# Nanobody designs against a nuclear transport factor 2 family protein

The starting design is a 114-residue nanobody that sits across the β-strands of its target, a nuclear transport factor 2 family protein from Alphaproteobacteria, and reaches a neighbouring loop.

Target sequence: MDAEAVFRIEHACARLIRHYANLNDAGRWEDVADLYTEDAIFCRPSAPDEEIHGRAAILSSFLARPGRMTCHLVTNIVVDVASDREAAAFSRIVLYQADPAPDGPVARHTLAQPLIGTFTDRLVLLKAGWRFSERRGSLTIR

Starting design: QVQLVESGGGLVQAEGSLRLSCLVSGDFSRIAIEGWYRQAPGKQREFVARIEPYGFIFYADSVRGRFTISKDNSKKTLYLQMGSLQPEDTAVYYCRLTSFRSYWGQGTQVTVSS

Predicted structure:
């Protein structure tokens, strides 16, 4: 595989990872679930031993979340390209959470420390674009 | 193609120790999770320990402080050092590699007698 193709795949996979975080923070749960393959596996960072199998179950897990304001900052993205259709990725997540403000869209800052975690991902290229076949979360600092 | 071969199981007295080995062959992404699972008779397979990319290590609560996972990249071998073994640790132990696919070994029996 030539270097240009590798660069394009790395960029597409990194973009997907960043896009996921923005959709997640916007509470667009169906759009987040749509970034998974139909038979994908998701492990929540807070429960990394529990595999959630399938896009429908993953969506249900998102819909069950308590209503919180979140900001996921994604960094340290590394993508290993296996082929023109398969990649693996690692990323670091810094998560700030707050309760929704009663009087507007801007949440009040809390004194709680941010959560620091990781995602270890498997990605595949489908007709509709790159998708997560696995997304395994883990917490590092809480 | 990735293949996993476990060894080191056997019969051991309670409070004893065993070291399991998993030889990993084939090509896989260095962004991979390597770990150990176990299945006791009549129970579901359960997580024991794993190494995530860049060396982060996690243990099930039931084995924390008694088991140590490690790997030797030069030997392409994943290890599980099991100490203070109890009869409840009796199970078939499987190594697992999660890369582009999840690969499993065939398992090795560990039996802890009282």
């Amino acid at each position: 595989m030539d270097a240009e193709a590798v660069f394009r795949i790395e960029h597409a996979c990194a973009r997907l990872i960043r896009h996921y975080a923005n959709l997640n923070d916007a509470g667009r749960w169906e759009d987040v679930a749509d970034l998974y393959t139909e038979d994908a596996i998701f492990c929540r960072p807070s429960a990394p031993d529990e595999e959630i199998h399938g896009r429908a179950a993953i969506l249900s897990s998102f819909l069950a979340r308590p209503g919180r304001m979140t900001c996921h900052l994604v960094t340290n993205i590394v993508v290993d390209v296996a082929s023109d259709r398969e990649a693996a990725a690692f990323s670091r997540i810094v998560l700030y959470q707050a309760d929704p403000a009663p009087d507007g869209p801007v949440a009040r800052h809390t004194l709680a420390q941010p959560l620091i975690g990781t995602f270890t991902d498997r990605l595949v290229l489908l007709k509709a674009g790159w998708r997560f076949s696995e997304r395994r979360g883990s917490l590092t600092i809480r | 193609q990735v293949q996993l071969v476990e060894s080191g199981g056997g019969l051991v007295q309670a409070e004893g120790s065993l070291r399991l080995s998993c030889l990993v062959s084939g090509d896989f992404s260095r962004i991979a999770i390597e770990g150990w699972y176990r299945q006791a008779p009549g129970k579901q397979r359960e997580f024991v320990a794993r190494i995530e990319p860049y060396g982060f290590i996690f243990y099930a609560d039931s084995v924390r402080g008694r088991f140590t996972i490690s790997k030797d990249n030069s030997k392409k071998t994943l290890y599980l050092q099991m100490g203070s073994l109890q009869p409840e640790d009796t199970a078939v132990y499987y190594c697992r590699l999660t890369s582009f696919r999840s690969y499993w070994g065939q398992g090795t029996q560990v039996t802890v007698s009282s």

All structures and outcomes here are computed predictions of the interface, untested by experiment. Residues are numbered sequentially along each chain, without an antibody numbering scheme.

From CDR1, binder Ile31 rests against target Val78, Asp80, Ala88, Ala89 and Phe90. Pro53 and Tyr54 of CDR2 also meet target Phe90, while Phe100 of CDR3 covers target Ala82, Ala87 and Ala88. Binder Arg30, Arg50 and Arg96 form salt bridges with target Asp80, Asp49 and Glu51, respectively. Each design is made from, and compared with, the best so far, called the parent.

## 1. Position 58

With lysine in place of Phe58, the design comes out ahead in the prediction and becomes the parent. The CDR2 phenylalanine only grazes target Ser138 and Leu139, whereas lysine donates a hydrogen bond to the Leu139 backbone. A polar contact probably serves this spot better than an underused ring.

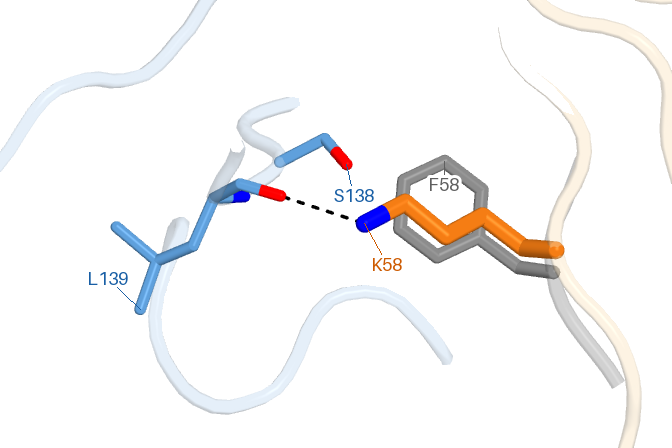
Lysine (orange, new) in place of Phe58 (gray, old), with target Ser138 and Leu139 (blue). Only one of the repeated predictions is pictured each time, with dashes for its possible hydrogen bonds; the text counts only contacts that most of the models share.

## 2. Positions 31 and 33

Leucine in place of Ile31 and threonine in place of Ile33 put the design far behind. Leucine lacks the parent's contacts with target Val79 and Ala88, while threonine loses target Arg136 and hardly reaches Thr120. Looser CDR1 packing is a likely cause, though the two replacements cannot be separated.

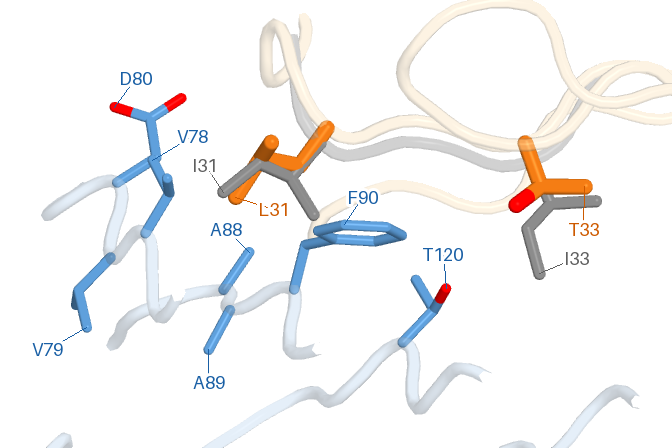
Leucine and threonine in place of Ile31 and Ile33, with target Val79, Ala88, Phe90 and Thr120.

## 3. Position 53

Valine in place of Pro53 comes out behind the parent. It still meets target Phe90 and Thr120, but binder Ile33 loses target Arg136, and binder Phe100 loses target Asp80 and Val81. Proline's rigid ring may help seat the wider interface.

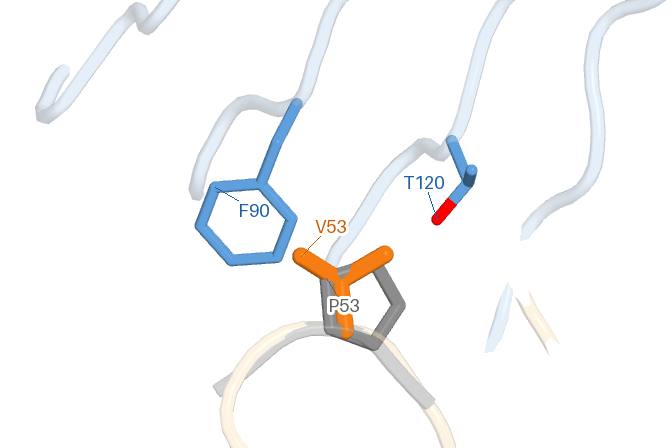
Valine in place of Pro53, with target Phe90 and Thr120.

## 4. Position 29

The design with lysine in place of Ser29 falls behind in the prediction. Serine's hydrogen bond to target Asp80 disappears, and lysine only brushes Asp80 and Val81, forming no salt bridge. Binder Ile31 gains a backbone hydrogen bond to target Asp80, while binder Phe100 loses target Val81. The long side chain may fit this part of CDR1 poorly.

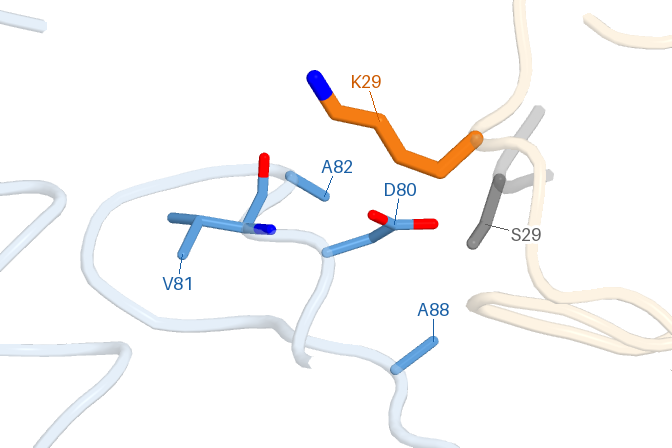
Lysine in place of Ser29, with target Asp80 and Val81.

## 5. Position 53

Leucine in place of Pro53 leaves the design far behind. Proline lies against target Phe90 and Thr120, but the new design cannot be placed reliably on the target. Together with the valine result, this suggests little room for larger side chains.

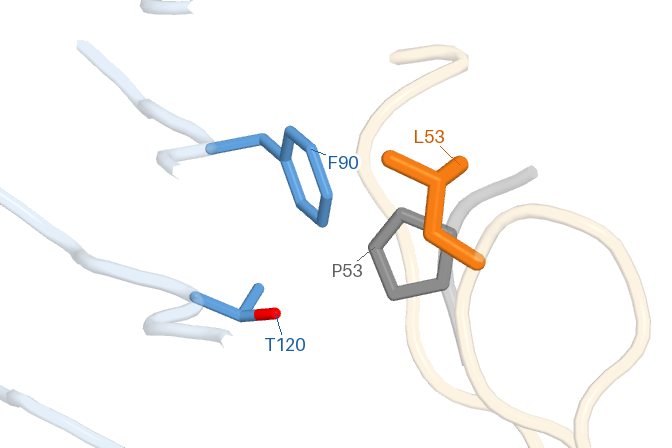
Leucine in place of Pro53, with target Phe90 and Thr120.

## 6. Position 96

With asparagine in place of Arg96, the design comes out behind. The CDR3 arginine pairs with target Glu51, whereas the shorter, neutral asparagine makes no lasting contact. That salt bridge apparently outweighs any repulsion from nearby target Arg136.

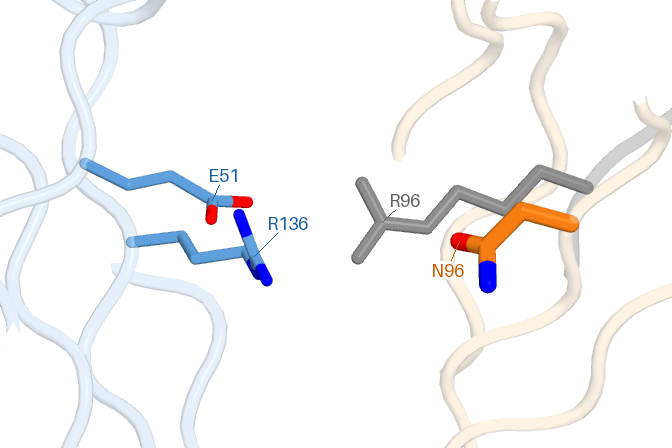
Asparagine in place of Arg96, with target Glu51 and Arg136.

## 7. Positions 29, 56 and 100

This design has glycine in place of Ser29, glutamate in place of Phe56 and leucine in place of Phe100. It comes out ahead, and all three are carried forward.

Glycine gives up the hydrogen bond to target Asp80. Glutamate trades packing against target Arg92 for a hydrogen bond to Thr140. Leucine covers less of the target than phenylalanine but keeps Ala82, Ala87 and the backbone hydrogen bond to Arg122. No replacement can be credited alone.

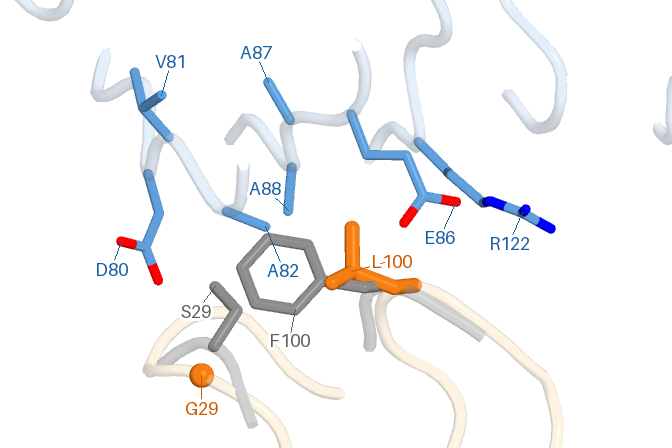
Leucine and glycine in place of Phe100 and Ser29, with target Asp80, Ala82, Ala87 and Arg122.

## 8. Positions 31 and 50

Phenylalanine in place of Ile31, with asparagine in place of Arg50, comes out far behind. No dependable arrangement of the complex emerges. The ring may crowd the patch around target Phe90, and asparagine cannot reproduce arginine's salt bridge to target Asp49, so either could be responsible.

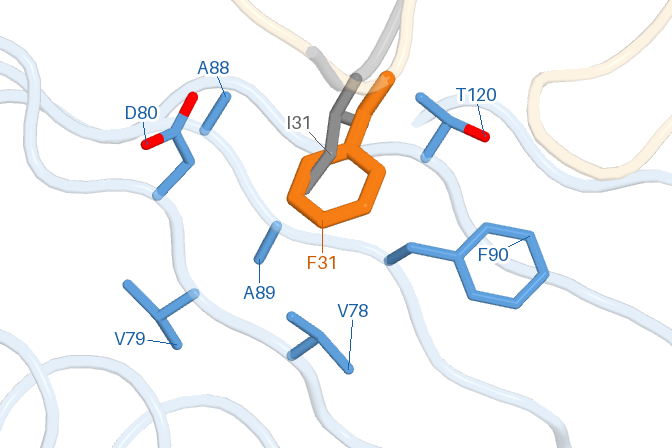
Phenylalanine in place of Ile31, with target Val78, Ala88 and Phe90.

## 9. Positions 53, 99 and 101

Leucine in place of Pro53, glutamate in place of Ser99 and methionine in place of Arg101 put the design far behind. Its position on the target is uncertain. In the parent, Ser99 skims target Arg122 and Arg101 forms a salt bridge with target Glu86, which methionine cannot make. Leucine alone has a similar effect in design 5, so little follows about the CDR3 replacements.

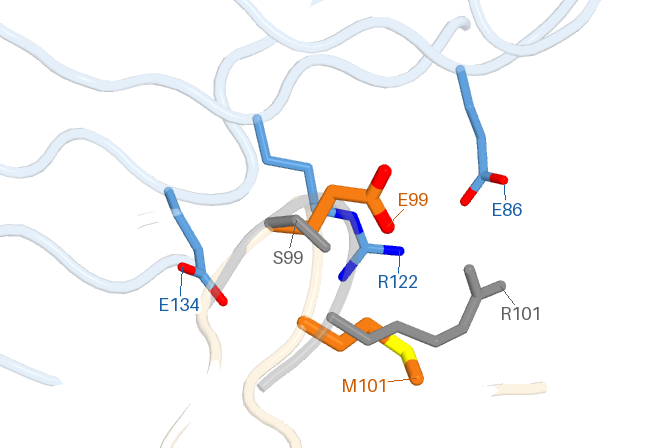
Methionine and glutamate in place of Arg101 and Ser99, laid onto the parent's pose, with target Glu86, Arg122 and Glu134.

## 10. Positions 54 and 101

With histidine in place of both Tyr54 and Arg101, the design falls far behind. His54 still touches target Phe90, but His101 loses the salt bridge to target Glu86 and most contact with Arg122. The lost charge pair and the smaller ring at position 54 may both contribute.

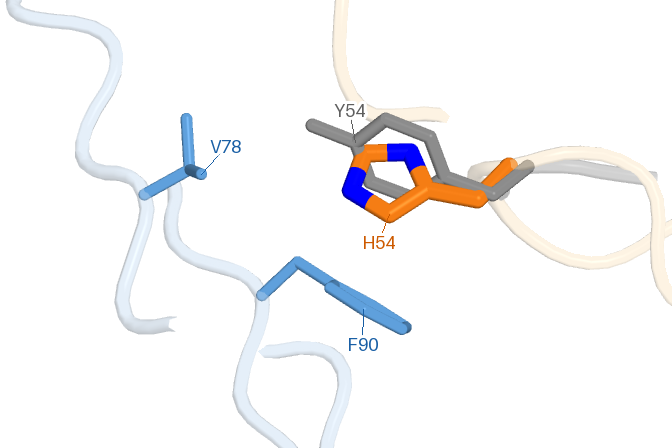
Histidine in place of Tyr54, with target Val78 and Phe90.

## 11. Positions 98 and 100

Isoleucine in place of Thr98 and phenylalanine in place of Leu100 come out about level with the parent, which stays. Isoleucine lies against target Arg136 as threonine does, and phenylalanine regains target Asp80 and Val81. The broader contact brings no net predicted gain in this pairing.

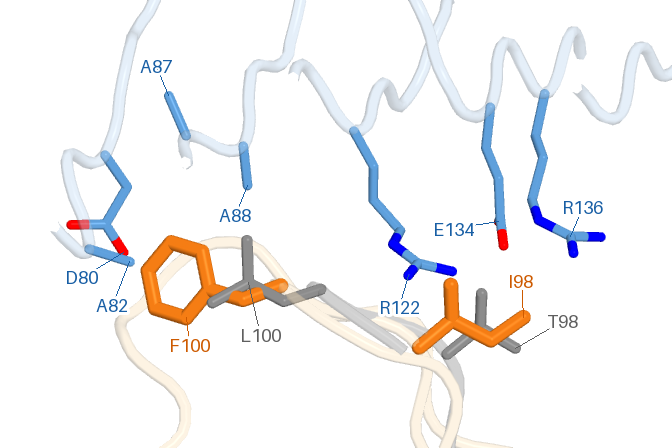
Phenylalanine and isoleucine in place of Leu100 and Thr98, with target Asp80, Ala82, Ala87 and Arg136.

## 12. Positions 31 and 53

The design with phenylalanine in place of Ile31 and aspartate in place of Pro53 comes out far behind. It has no reliable docked position. Both original residues adjoin target Phe90, where extra bulk or a partly buried charge could be costly.

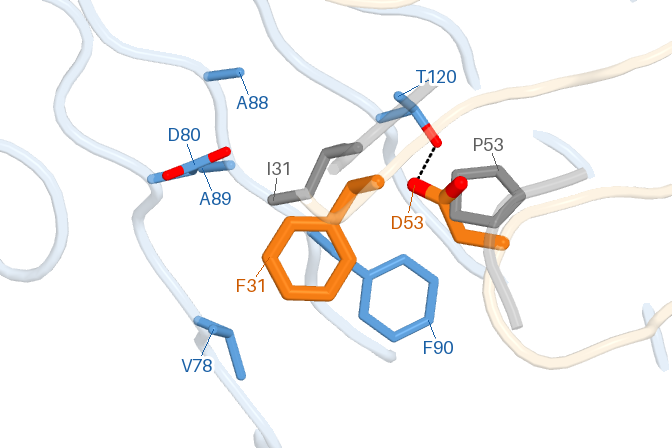
Phenylalanine and aspartate in place of Ile31 and Pro53, with target Val78, Phe90 and Thr120.

## 13. Positions 28 and 98

Tyrosine in place of Phe28 and isoleucine in place of Thr98 bring the design out ahead, and both are kept. Neither ring at position 28 makes lasting contact with the target, and both residues at position 98 rest against target Arg136. The contacts do not explain the gain.

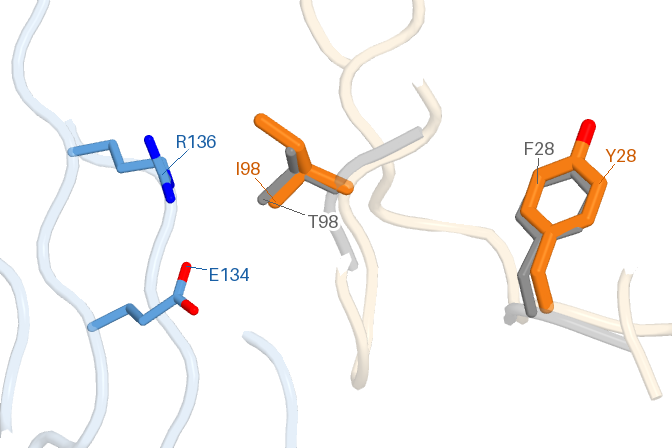
Isoleucine and tyrosine in place of Thr98 and Phe28, with target Glu134 and Arg136.

## 14. Positions 56 and 98

With serine in place of Glu56 and aspartate in place of Ile98, the design comes out behind. Serine loses the parent's salt bridge to target Arg92 and hydrogen bond to Thr140. Aspartate gains salt bridges to target Arg122 and Arg136 but sits near Glu134. Repulsion and the cost of shedding water may cancel those gains, although serine's share is unresolved.

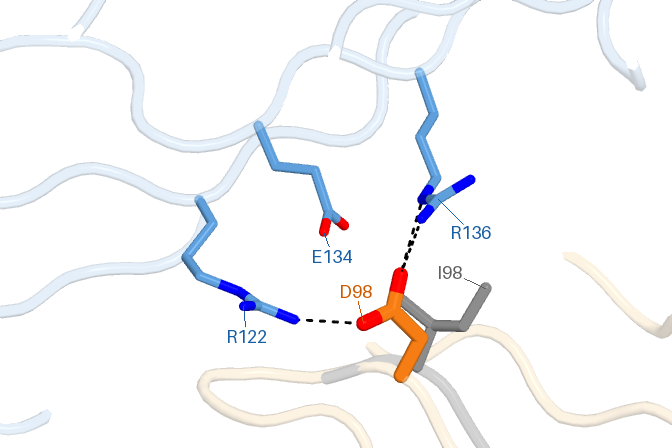
Aspartate in place of Ile98, with target Arg122, Glu134 and Arg136.

## 15. Positions 31 and 33

Valine in place of Ile31 and alanine in place of Ile33 leave the design far behind in the prediction. The complex cannot be modelled with confidence. Both side chains shrink, probably underfilling the space that the isoleucines occupy against target Val78, Phe90, Thr120 and Arg136.

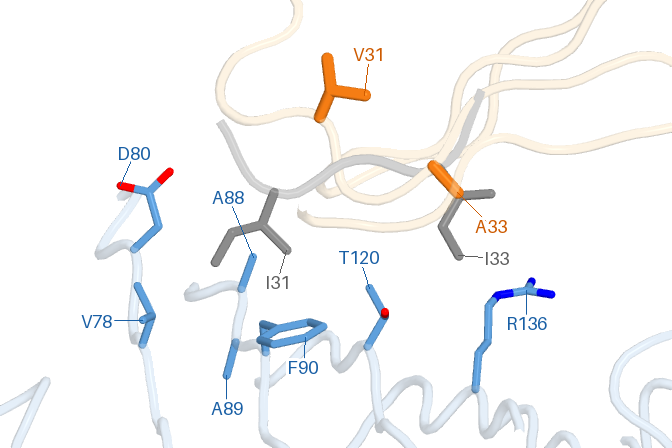
Valine and alanine in place of Ile31 and Ile33, laid onto the parent's pose, with target Val78, Phe90, Thr120 and Arg136.

## 16. Positions 31 and 54

Phenylalanine in place of both Ile31 and Tyr54 comes out far behind. Phe31 touches the same target residues as isoleucine, and Phe54 still meets target Phe90, so the contacts offer no explanation. Side-chain shape or the missing hydroxyl may matter.

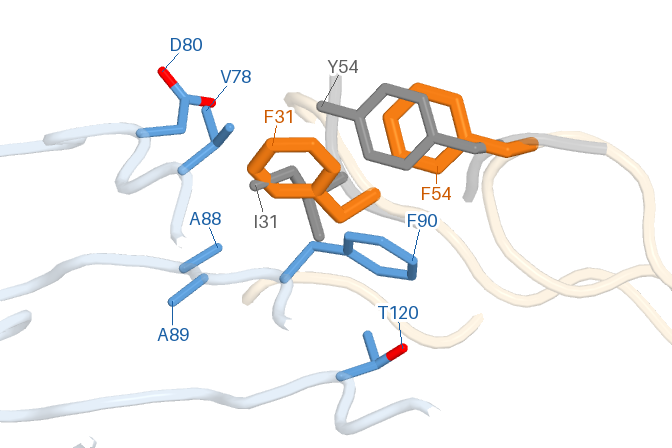
Phenylalanine in place of Ile31 and Tyr54, with target Val78, Ala88 and Phe90.

## 17. Positions 54 and 102

Histidine in place of Tyr54 and threonine in place of Ser102 put the design behind. Histidine stays against target Phe90, and threonine adds a hydrogen bond to target Arg122 where serine has no stable contact. As in design 10, the smaller, more polar ring may suit Phe90 less well, though it is never tested alone.

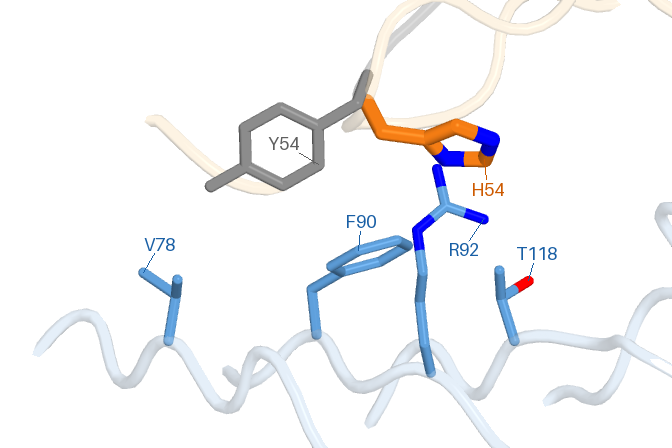
Histidine in place of Tyr54, with target Val78, Phe90, Arg92 and Thr118.

## 18. Positions 32 and 56

With tyrosine in place of Ala32 and alanine in place of Glu56, the design comes out ahead, and both are kept. Position 32 has no persistent target contact before or after, and alanine gives up glutamate's bonds to target Arg92 and Thr140. The contacts leave the gain unexplained, but those bonds appear dispensable here.

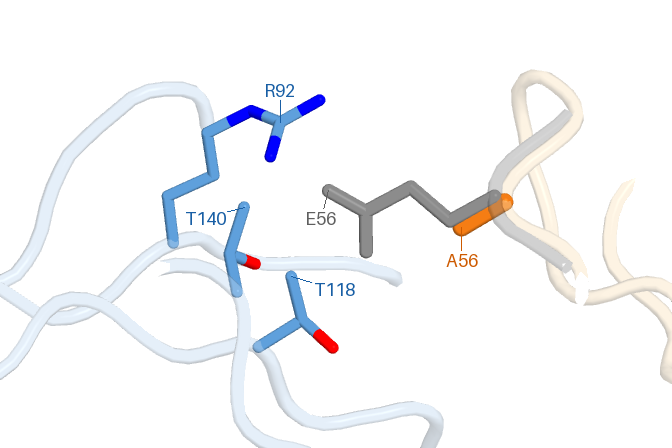
Alanine in place of Glu56, with target Arg92, Thr118 and Thr140.

## What the predictions favor

Design 18 is the best overall, coming out far ahead of the start with a confidently predicted interface. It carries the replacements Tyr28, Gly29, Tyr32, Ala56, Lys58, Ile98 and Leu100.

Final design: QVQLVESGGGLVQAEGSLRLSCLVSGDYGRIYIEGWYRQAPGKQREFVARIEPYGAIKYADSVRGRFTISKDNSKKTLYLQMGSLQPEDTAVYYCRLISLRSYWGQGTQVTVSS

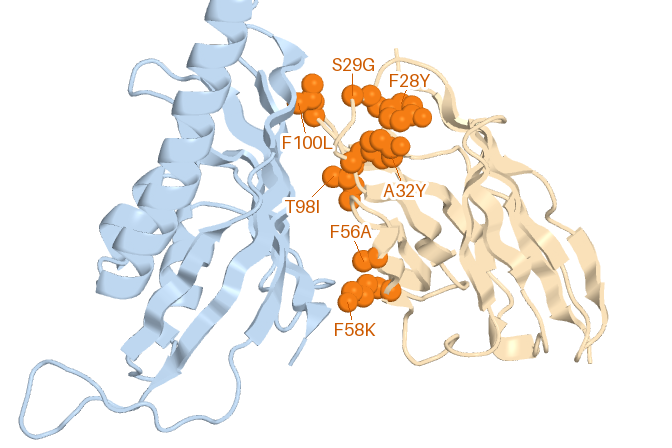
The final complex, with the target pale blue, the binder pale orange and side chains that differ from the start as orange spheres.

The predictions favor a closely fitted, largely nonpolar centre around target Phe90 and Thr120, supplied by binder Ile31, Ile33, Pro53 and Tyr54. Every design that alters this group falls behind, although only Pro53 is tested alone.

Around that centre, they favor Lys58 as a hydrogen-bond donor to the target's Leu139 backbone and Arg96 as a positive partner for target Glu51. The best design also retains binder Arg30, Arg50 and Arg101 opposite target Asp80, Asp49 and Glu86. Nonpolar side chains suit binder positions 98 and 100, and small ones are accepted at 29 and 56.

The predictions argue against resizing the central residues or making them more polar, removing arginines that face the target's acidic residues, and adding a charge merely because an opposite one lies nearby.